Mutating a minibinder against an E3 ubiquitin-protein ligase

The target was an E3 ubiquitin-protein ligase from Bilateria.

Target sequence: MHVSRDRSSLPGYERYGTIVISYYIPSGQQGDEHPNPGKPYQGASRIAYLPDTQEGNKVLKLLDRAFKQRLTFTIGRSSTTGQNNVVTWNDIHHKTSRDGGPTHYGYPDPDYLKRVQDELKAKGIY

Starting binder sequence: QRLFERSEFEKNSPWYNRRTLADMKADIVRESDFFREFYRVSPRLFYRMLLYNGLSEREAREIMRHMRRYVRSGDEADLDWFRQ

In silico complex, binder last:
């Protein structure tokens, strides 16, 4: 999990910069903590965006803790392809687009920061 | 105080997996949009990510040189080095 900041703004946060989160998970072998130990898994590469606000920075801290506790991603079956043993999001929804609104996984989405905090709380991250 | 400059480079990361130069080059080709955006937002963090995943400084600098060319040009032909 790698974090950087961009001067550009997200829709709905025009006076603020952007927090850019980069998740690089290489492919590898499953261990005893995974569903199928000894089997390979297909990695994932994901970029996510938060507004550089006080609430956005609070969410960033919570996402950092979630990642370190193995809560951000899981190994499972892709809902889109049906493939097993792939790294997938673990019910902590990220904005993977800067724009396009909720239907495009982007901004503006005024309630997103509250929703993701509720998701994190449900996993014990508060 | 800014938290975005904190290092996430811990060997006990749940998803840590060492990469060879060849592995990293293949990942960059396969996930080129991701790595282009990562490089664009922070070349410094991109370099540190290469070292964290097991590349030498020499290997990481070589990737940085070719990545800079690719990001500046936007030309898919500049990925050819990564495919070698």

All structures and binding effects here were computed rather than measured, and may be mistaken.

In round 1, with the starting design as parent, F34M+F38L sharply lowered predicted affinity. On binder helix 3, F34 had lain across two target strands, touching S22, Y23, Y24, S45, R46 and I47; methionine kept only S45. F38 had rested on target H2 and S22, whereas leucine just grazed S22 and I47. This surface probably suited broad aromatic rings, though the two mutations' effects could not be separated.

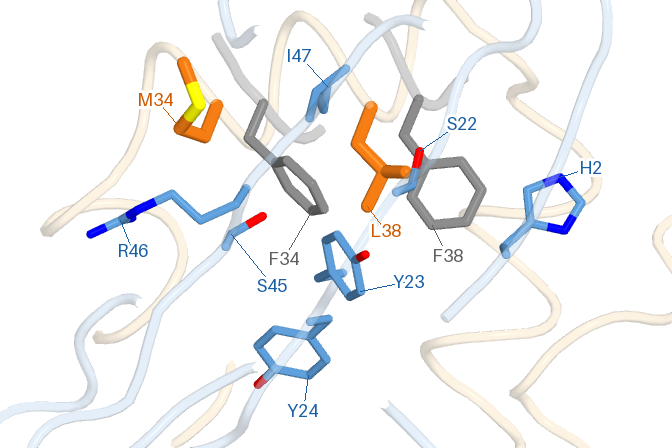
F34M+F38L beside target H2, S22 to Y24 and S45 to I47, with old side chains gray, new ones orange and target residues blue. Only one of the repeated predictions is pictured each time, with dashes for its possible hydrogen bonds; the text follows the consensus of the predictions, so the two can differ.

The predicted outcome of round 2, F4D+R19F, was a large loss of binding. F4 in binder helix 1 had touched target V3, and R19 in the following loop had leaned on target P26. The variant could not be placed reliably, so there were no new contacts to interpret. Putting a charge beside a valine may have contributed.

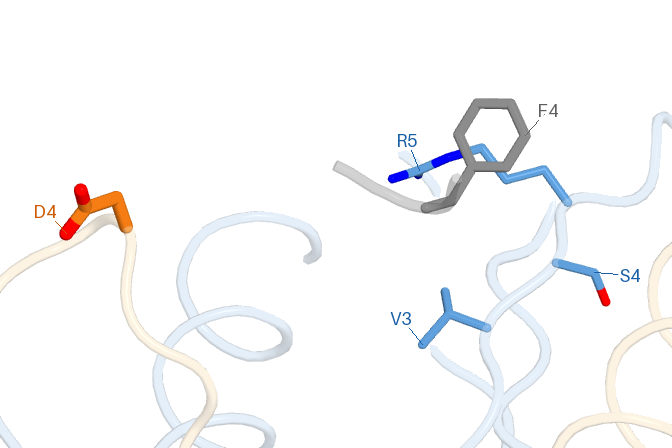
F4D near target V3, S4 and R5, with the variant superimposed on the parent's pose.

For R2L+E10D in round 3, predicted binding held about steady. Both sat in binder helix 1. Position 2 made no stable target contact with either side chain, and aspartate gave up only E10's glancing touch on target K68. Binder E8 also left target M1, apparently at little cost. The parent was kept.

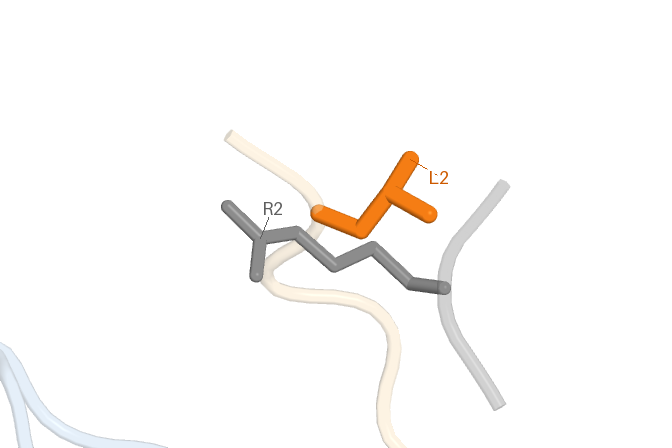
R2L, with the parent superimposed on the new pose and no target residue near enough to draw.

Against that parent, F34L+E37D in round 4 greatly lowered modelled affinity. Of F34's broad footprint, leucine retained only target S45. Binder E37 had lain against target I47, hydrogen-bonded to Y49 and formed a salt bridge with R98. Aspartate merely brushed I47, suggesting that the charge needed glutamate's extra reach.

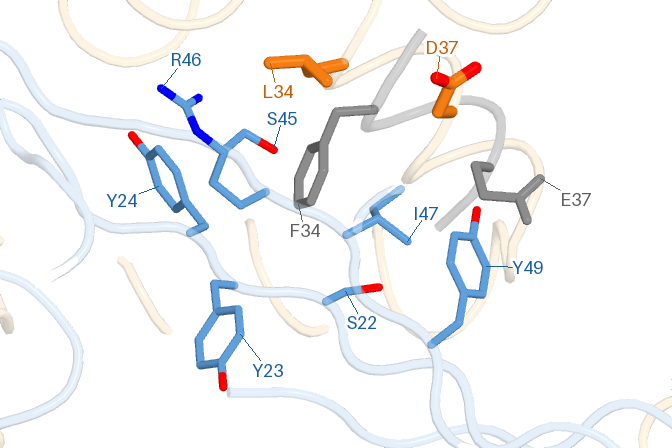
F34L+E37D with target S22 to Y24, S45 to I47 and Y49.

The outcome of N17Q+D23Q in round 5 was a predicted gain in binding. In the binder loop, N17 had touched target P26 and hydrogen-bonded to the backbone of S27. The longer glutamine kept P26, reached target G28 and hydrogen-bonded to Y41, although that bond did not persist in later models. Position 23 in binder helix 2 had no stable contact before or after, making Q17 the likelier but unproven contributor. This variant became the parent.

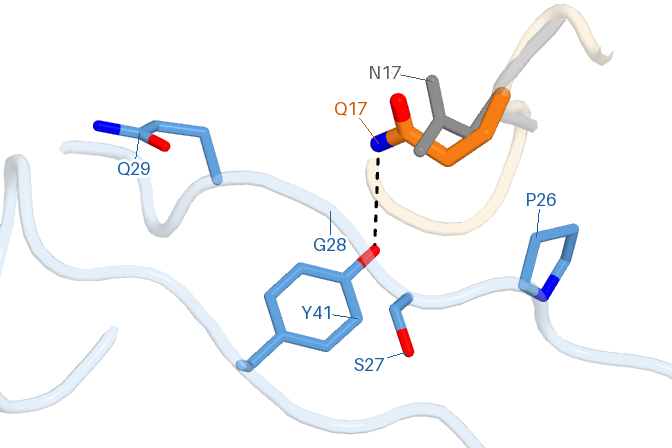
N17Q beside target P26 to Q29 and Y41.

With L3R+E31D in round 6, computed binding improved. Binder E31, in the loop before helix 3, had simply rested against target S45; aspartate added a hydrogen bond to it, perhaps because the shorter chain placed its carboxylate better. Binder position 3 stayed out of contact. Elsewhere, the backbone of binder P14 bonded to target R70, and binder R30 and L45 met target Q42 and H2, respectively. Both mutations were carried forward.

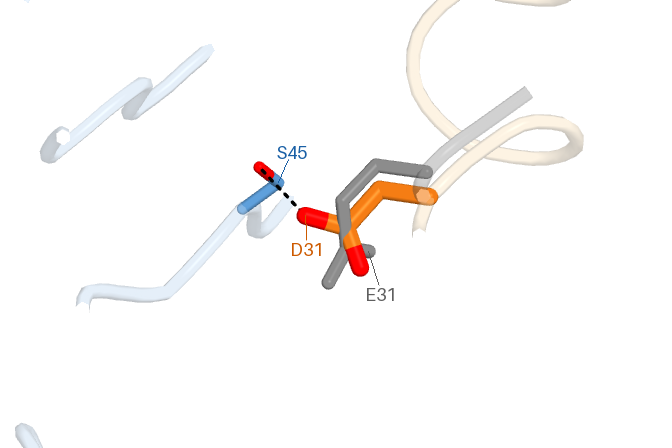
E31D beside target S45.

Relative to this new parent, Q17T+M49E in round 7 steeply lowered predicted affinity. Threonine kept target P26 and hydrogen-bonded to Y41 but lost G28. In binder helix 4, glutamate preserved methionine's contacts with target H2 and Y24 and added a hydrogen bond to H2. The cost of partly burying a charge may have outweighed those bonds, and binder P14 also lost its contact with target F67 and its bond to R70.

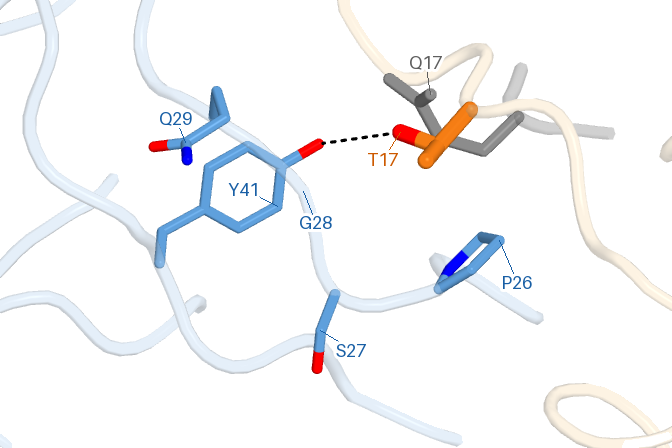
Q17T beside target P26 to Q29 and Y41.

Round 8, E10M+F35I, resulted in a large predicted loss of binding. Binder E10 touched target H2 in this parent, while methionine found no stable partner. In helix 3, isoleucine contacted target S45 in place of F35's partner, Y24, and neighbouring binder F34 came away from target S22, Y23 and Y24. The F35 ring may therefore have helped seat its neighbour.

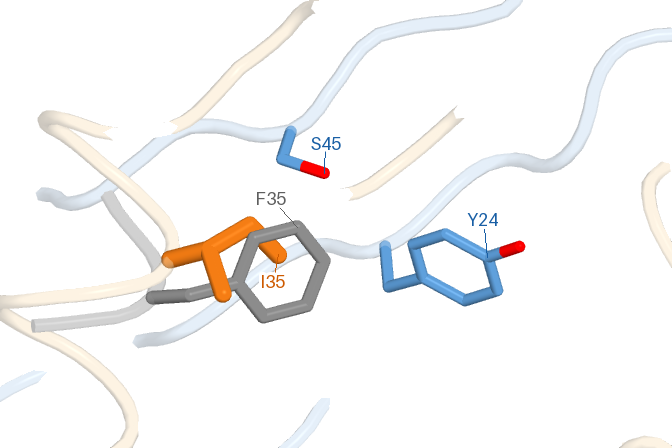
F35I with target Y24 and S45.

The computed verdict on R30Y+E37K in round 9 was much worse binding. Tyrosine in binder helix 2 touched target Q42 just as arginine had. Lysine at position 37 still lay on target I47 but lost the hydrogen bond to Y49 and the salt bridge to R98. Reversing the charge near that arginine was the more plausible cause.

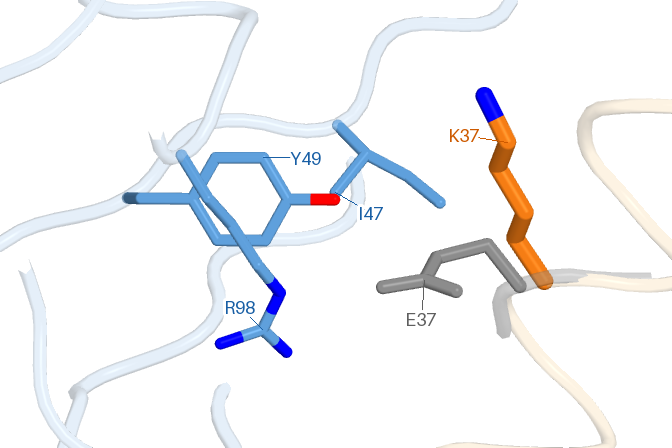
E37K with target I47, Y49 and R98.

Compared with the parent, N12T+S13E in round 10 raised predicted affinity. Where binder helix 1 ran into the loop, N12 and S13 had only skimmed target K68 and F67, respectively, and neither replacement made a stable contact. Binder W15 gained target T74, while the bond from binder P14 to target R70 and the contact of binder R30 with target Q42 disappeared. These contacts did not clearly explain the gain. The variant became the parent.

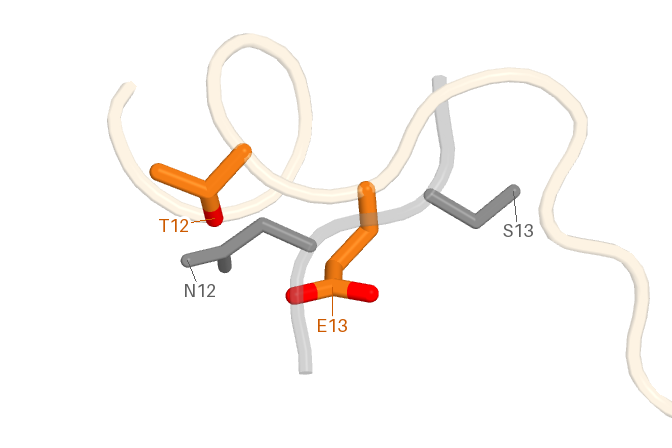
N12T+S13E, with the parent superimposed on the new pose and no target residue near enough to draw.

The outcome of K11E+P14Q in round 11 was a loss of modelled binding. Binder position 11 stayed marginal, trading a faint touch on target R70 for faint ones on M1 and H2. Binder P14 had nestled against target F67, K68 and R70, and glutamine kept only R70. Proline's rigid ring may also have shaped the loop carrying W15, which lost target T74.

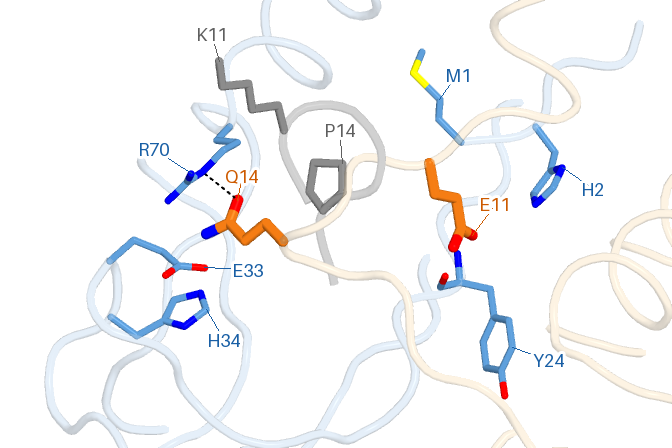
K11E+P14Q with target M1, H2, Y24, E33, H34 and R70, and the parent superimposed on the new pose.

With R19K+M24S in round 12, predicted binding worsened greatly. Lysine preserved arginine's contact with target P26. In binder helix 2, however, M24 had lain against target Y24, and serine made no stable contact; binder N53 left that tyrosine too. A small polar side chain probably left the ring poorly covered.

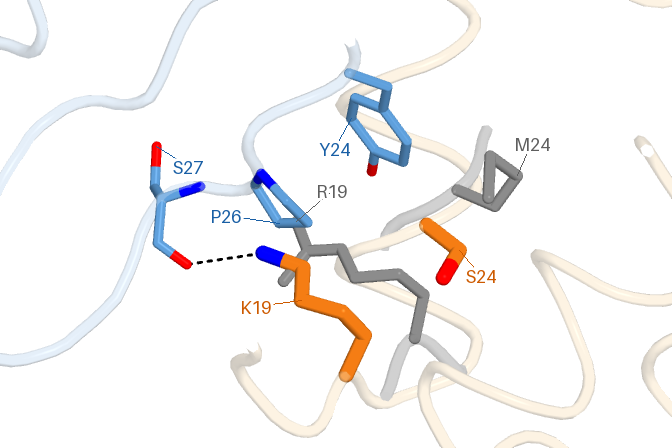
R19K+M24S with target Y24, P26 and S27.

With the parent as baseline, R30I+F38L in round 13 lowered expected affinity. Binder R30 had only grazed target S27, so isoleucine's lack of contact removed little. Leucine again exchanged F38's contacts with target H2 and S22 for light touches on S22 and I47. With F34 unchanged this time, the result hinted that the F38 ring mattered in itself.

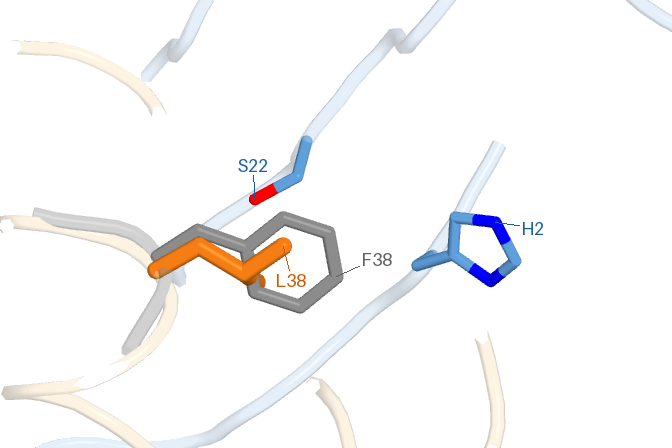
F38L with target H2 and S22.

The predicted result of Q17H+D27N in round 14 was a large loss of binding. Histidine hydrogen-bonded to target Y41 but gave up P26 and G28. As with threonine, a bond to Y41 did not ensure a better design. In binder helix 2, asparagine kept D27's hydrogen bond to target Y24 but no longer lay against it, and a neutral amide may have been a weaker acceptor than the carboxylate.

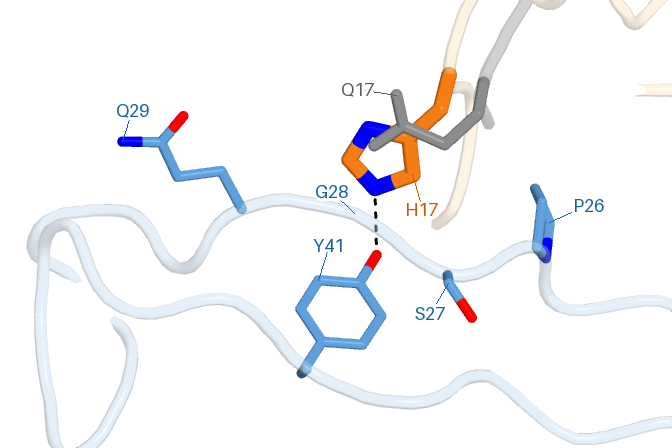
Q17H beside target P26 to Q29 and Y41.

For M24F+Y52N in round 15, the computed verdict was worse binding. Phenylalanine still touched target Y24, as methionine had, while asparagine in binder helix 4 lost Y52's slight contact with target H2. Binder W15, L45 and N53 lost target T74, V3 and Y24, respectively. A rigid ring may have fitted less well than flexible methionine, or Y52 may have supported the binder's fold.

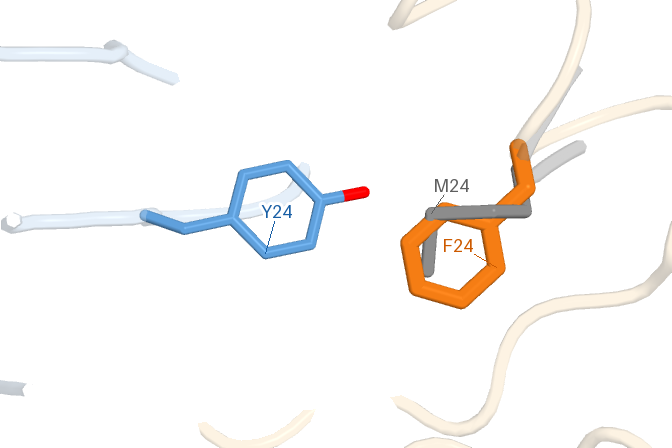
M24F beside target Y24.

Against the parent, F35L+F38W in round 16 sharply reduced predicted affinity. Like isoleucine earlier, leucine at position 35 met target S45 instead of Y24. Tryptophan kept F38's contacts and added target Y24 and I47, but binder F34 lost target S22, and binder W15 lost target T74 and V87. The reshaped helix face seemed to gain local contact at the expense of overall fit.

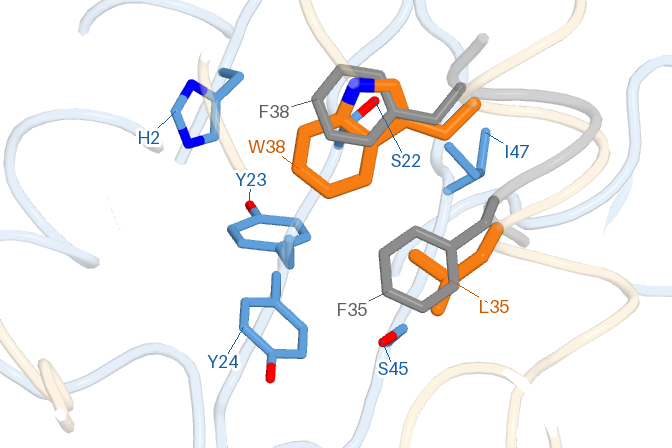
F35L+F38W with target H2, S22 to Y24, S45 and I47.

The outcome of F34Q+F38M in round 17 was a large loss of computed binding. Glutamine held target S45 to I47 and hydrogen-bonded to the I47 backbone, but abandoned the S22 to Y24 strand. Methionine kept target S22 and lost H2. Flexible chains, even with an added hydrogen bond, apparently could not replace the two rings.

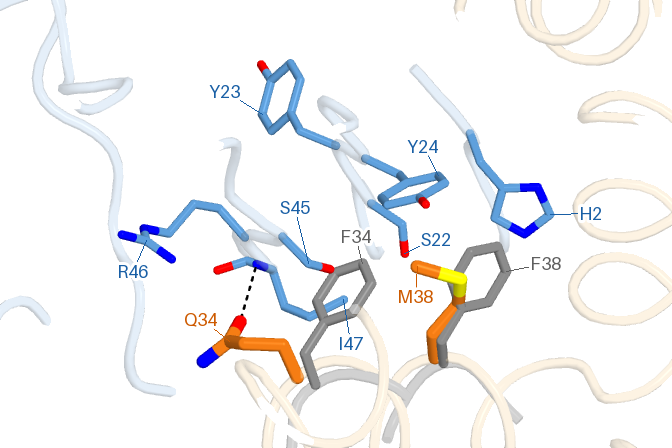
F34Q+F38M with target H2, S22 to Y24 and S45 to I47.

The best design was the one from round 10, carrying L3R+N12T+S13E+N17Q+D23Q+E31D. It was predicted to bind far better than the starting design, with a confidently modelled interface.

Final binder sequence: QRRFERSEFEKTEPWYQRRTLAQMKADIVRDSDFFREFYRVSPRLFYRMLLYNGLSEREAREIMRHMRRYVRSGDEADLDWFRQ

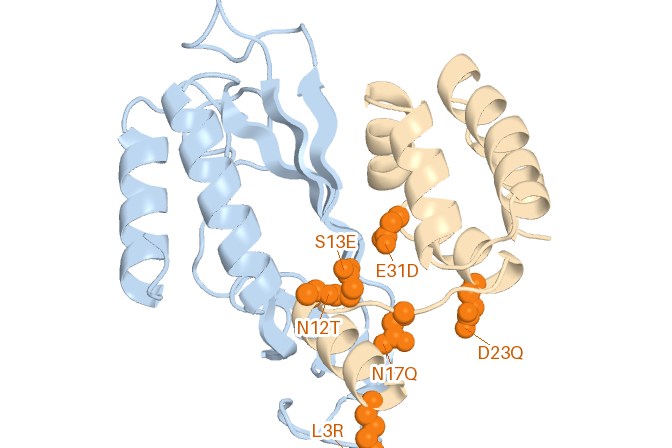
The final complex, with the target pale blue, the binder pale orange and side chains that differ from the start as orange spheres.

Overall, the predictions favored a binder that covered the target's strands with phenylalanines at 34, 35 and 38, and surrounded target Y24 with methionines at 24 and 49 and aspartate at 27. Among polar contacts, they favored a short aspartate at binder position 31 for target S45, and a longer glutamate at 37 for target Y49 and R98. In the binder loop, they favored proline at 14 against target F67, K68 and R70, and glutamine at 17 over target P26 and G28. Binder W15 was never mutated, but its seat among target I25, Y41, F67, F73, I75 and V87 suggested a hydrophobic anchor worth keeping.

Because mutations came in pairs, each of these preferences remained an inference. The predictions disfavored designs that replaced the three phenylalanines, shortened or reversed the acid at binder position 37, put a charge at 49, or placed serine or phenylalanine at 24. They favored keeping the aromatic centre of the interface intact and adjusting the polar residues around it.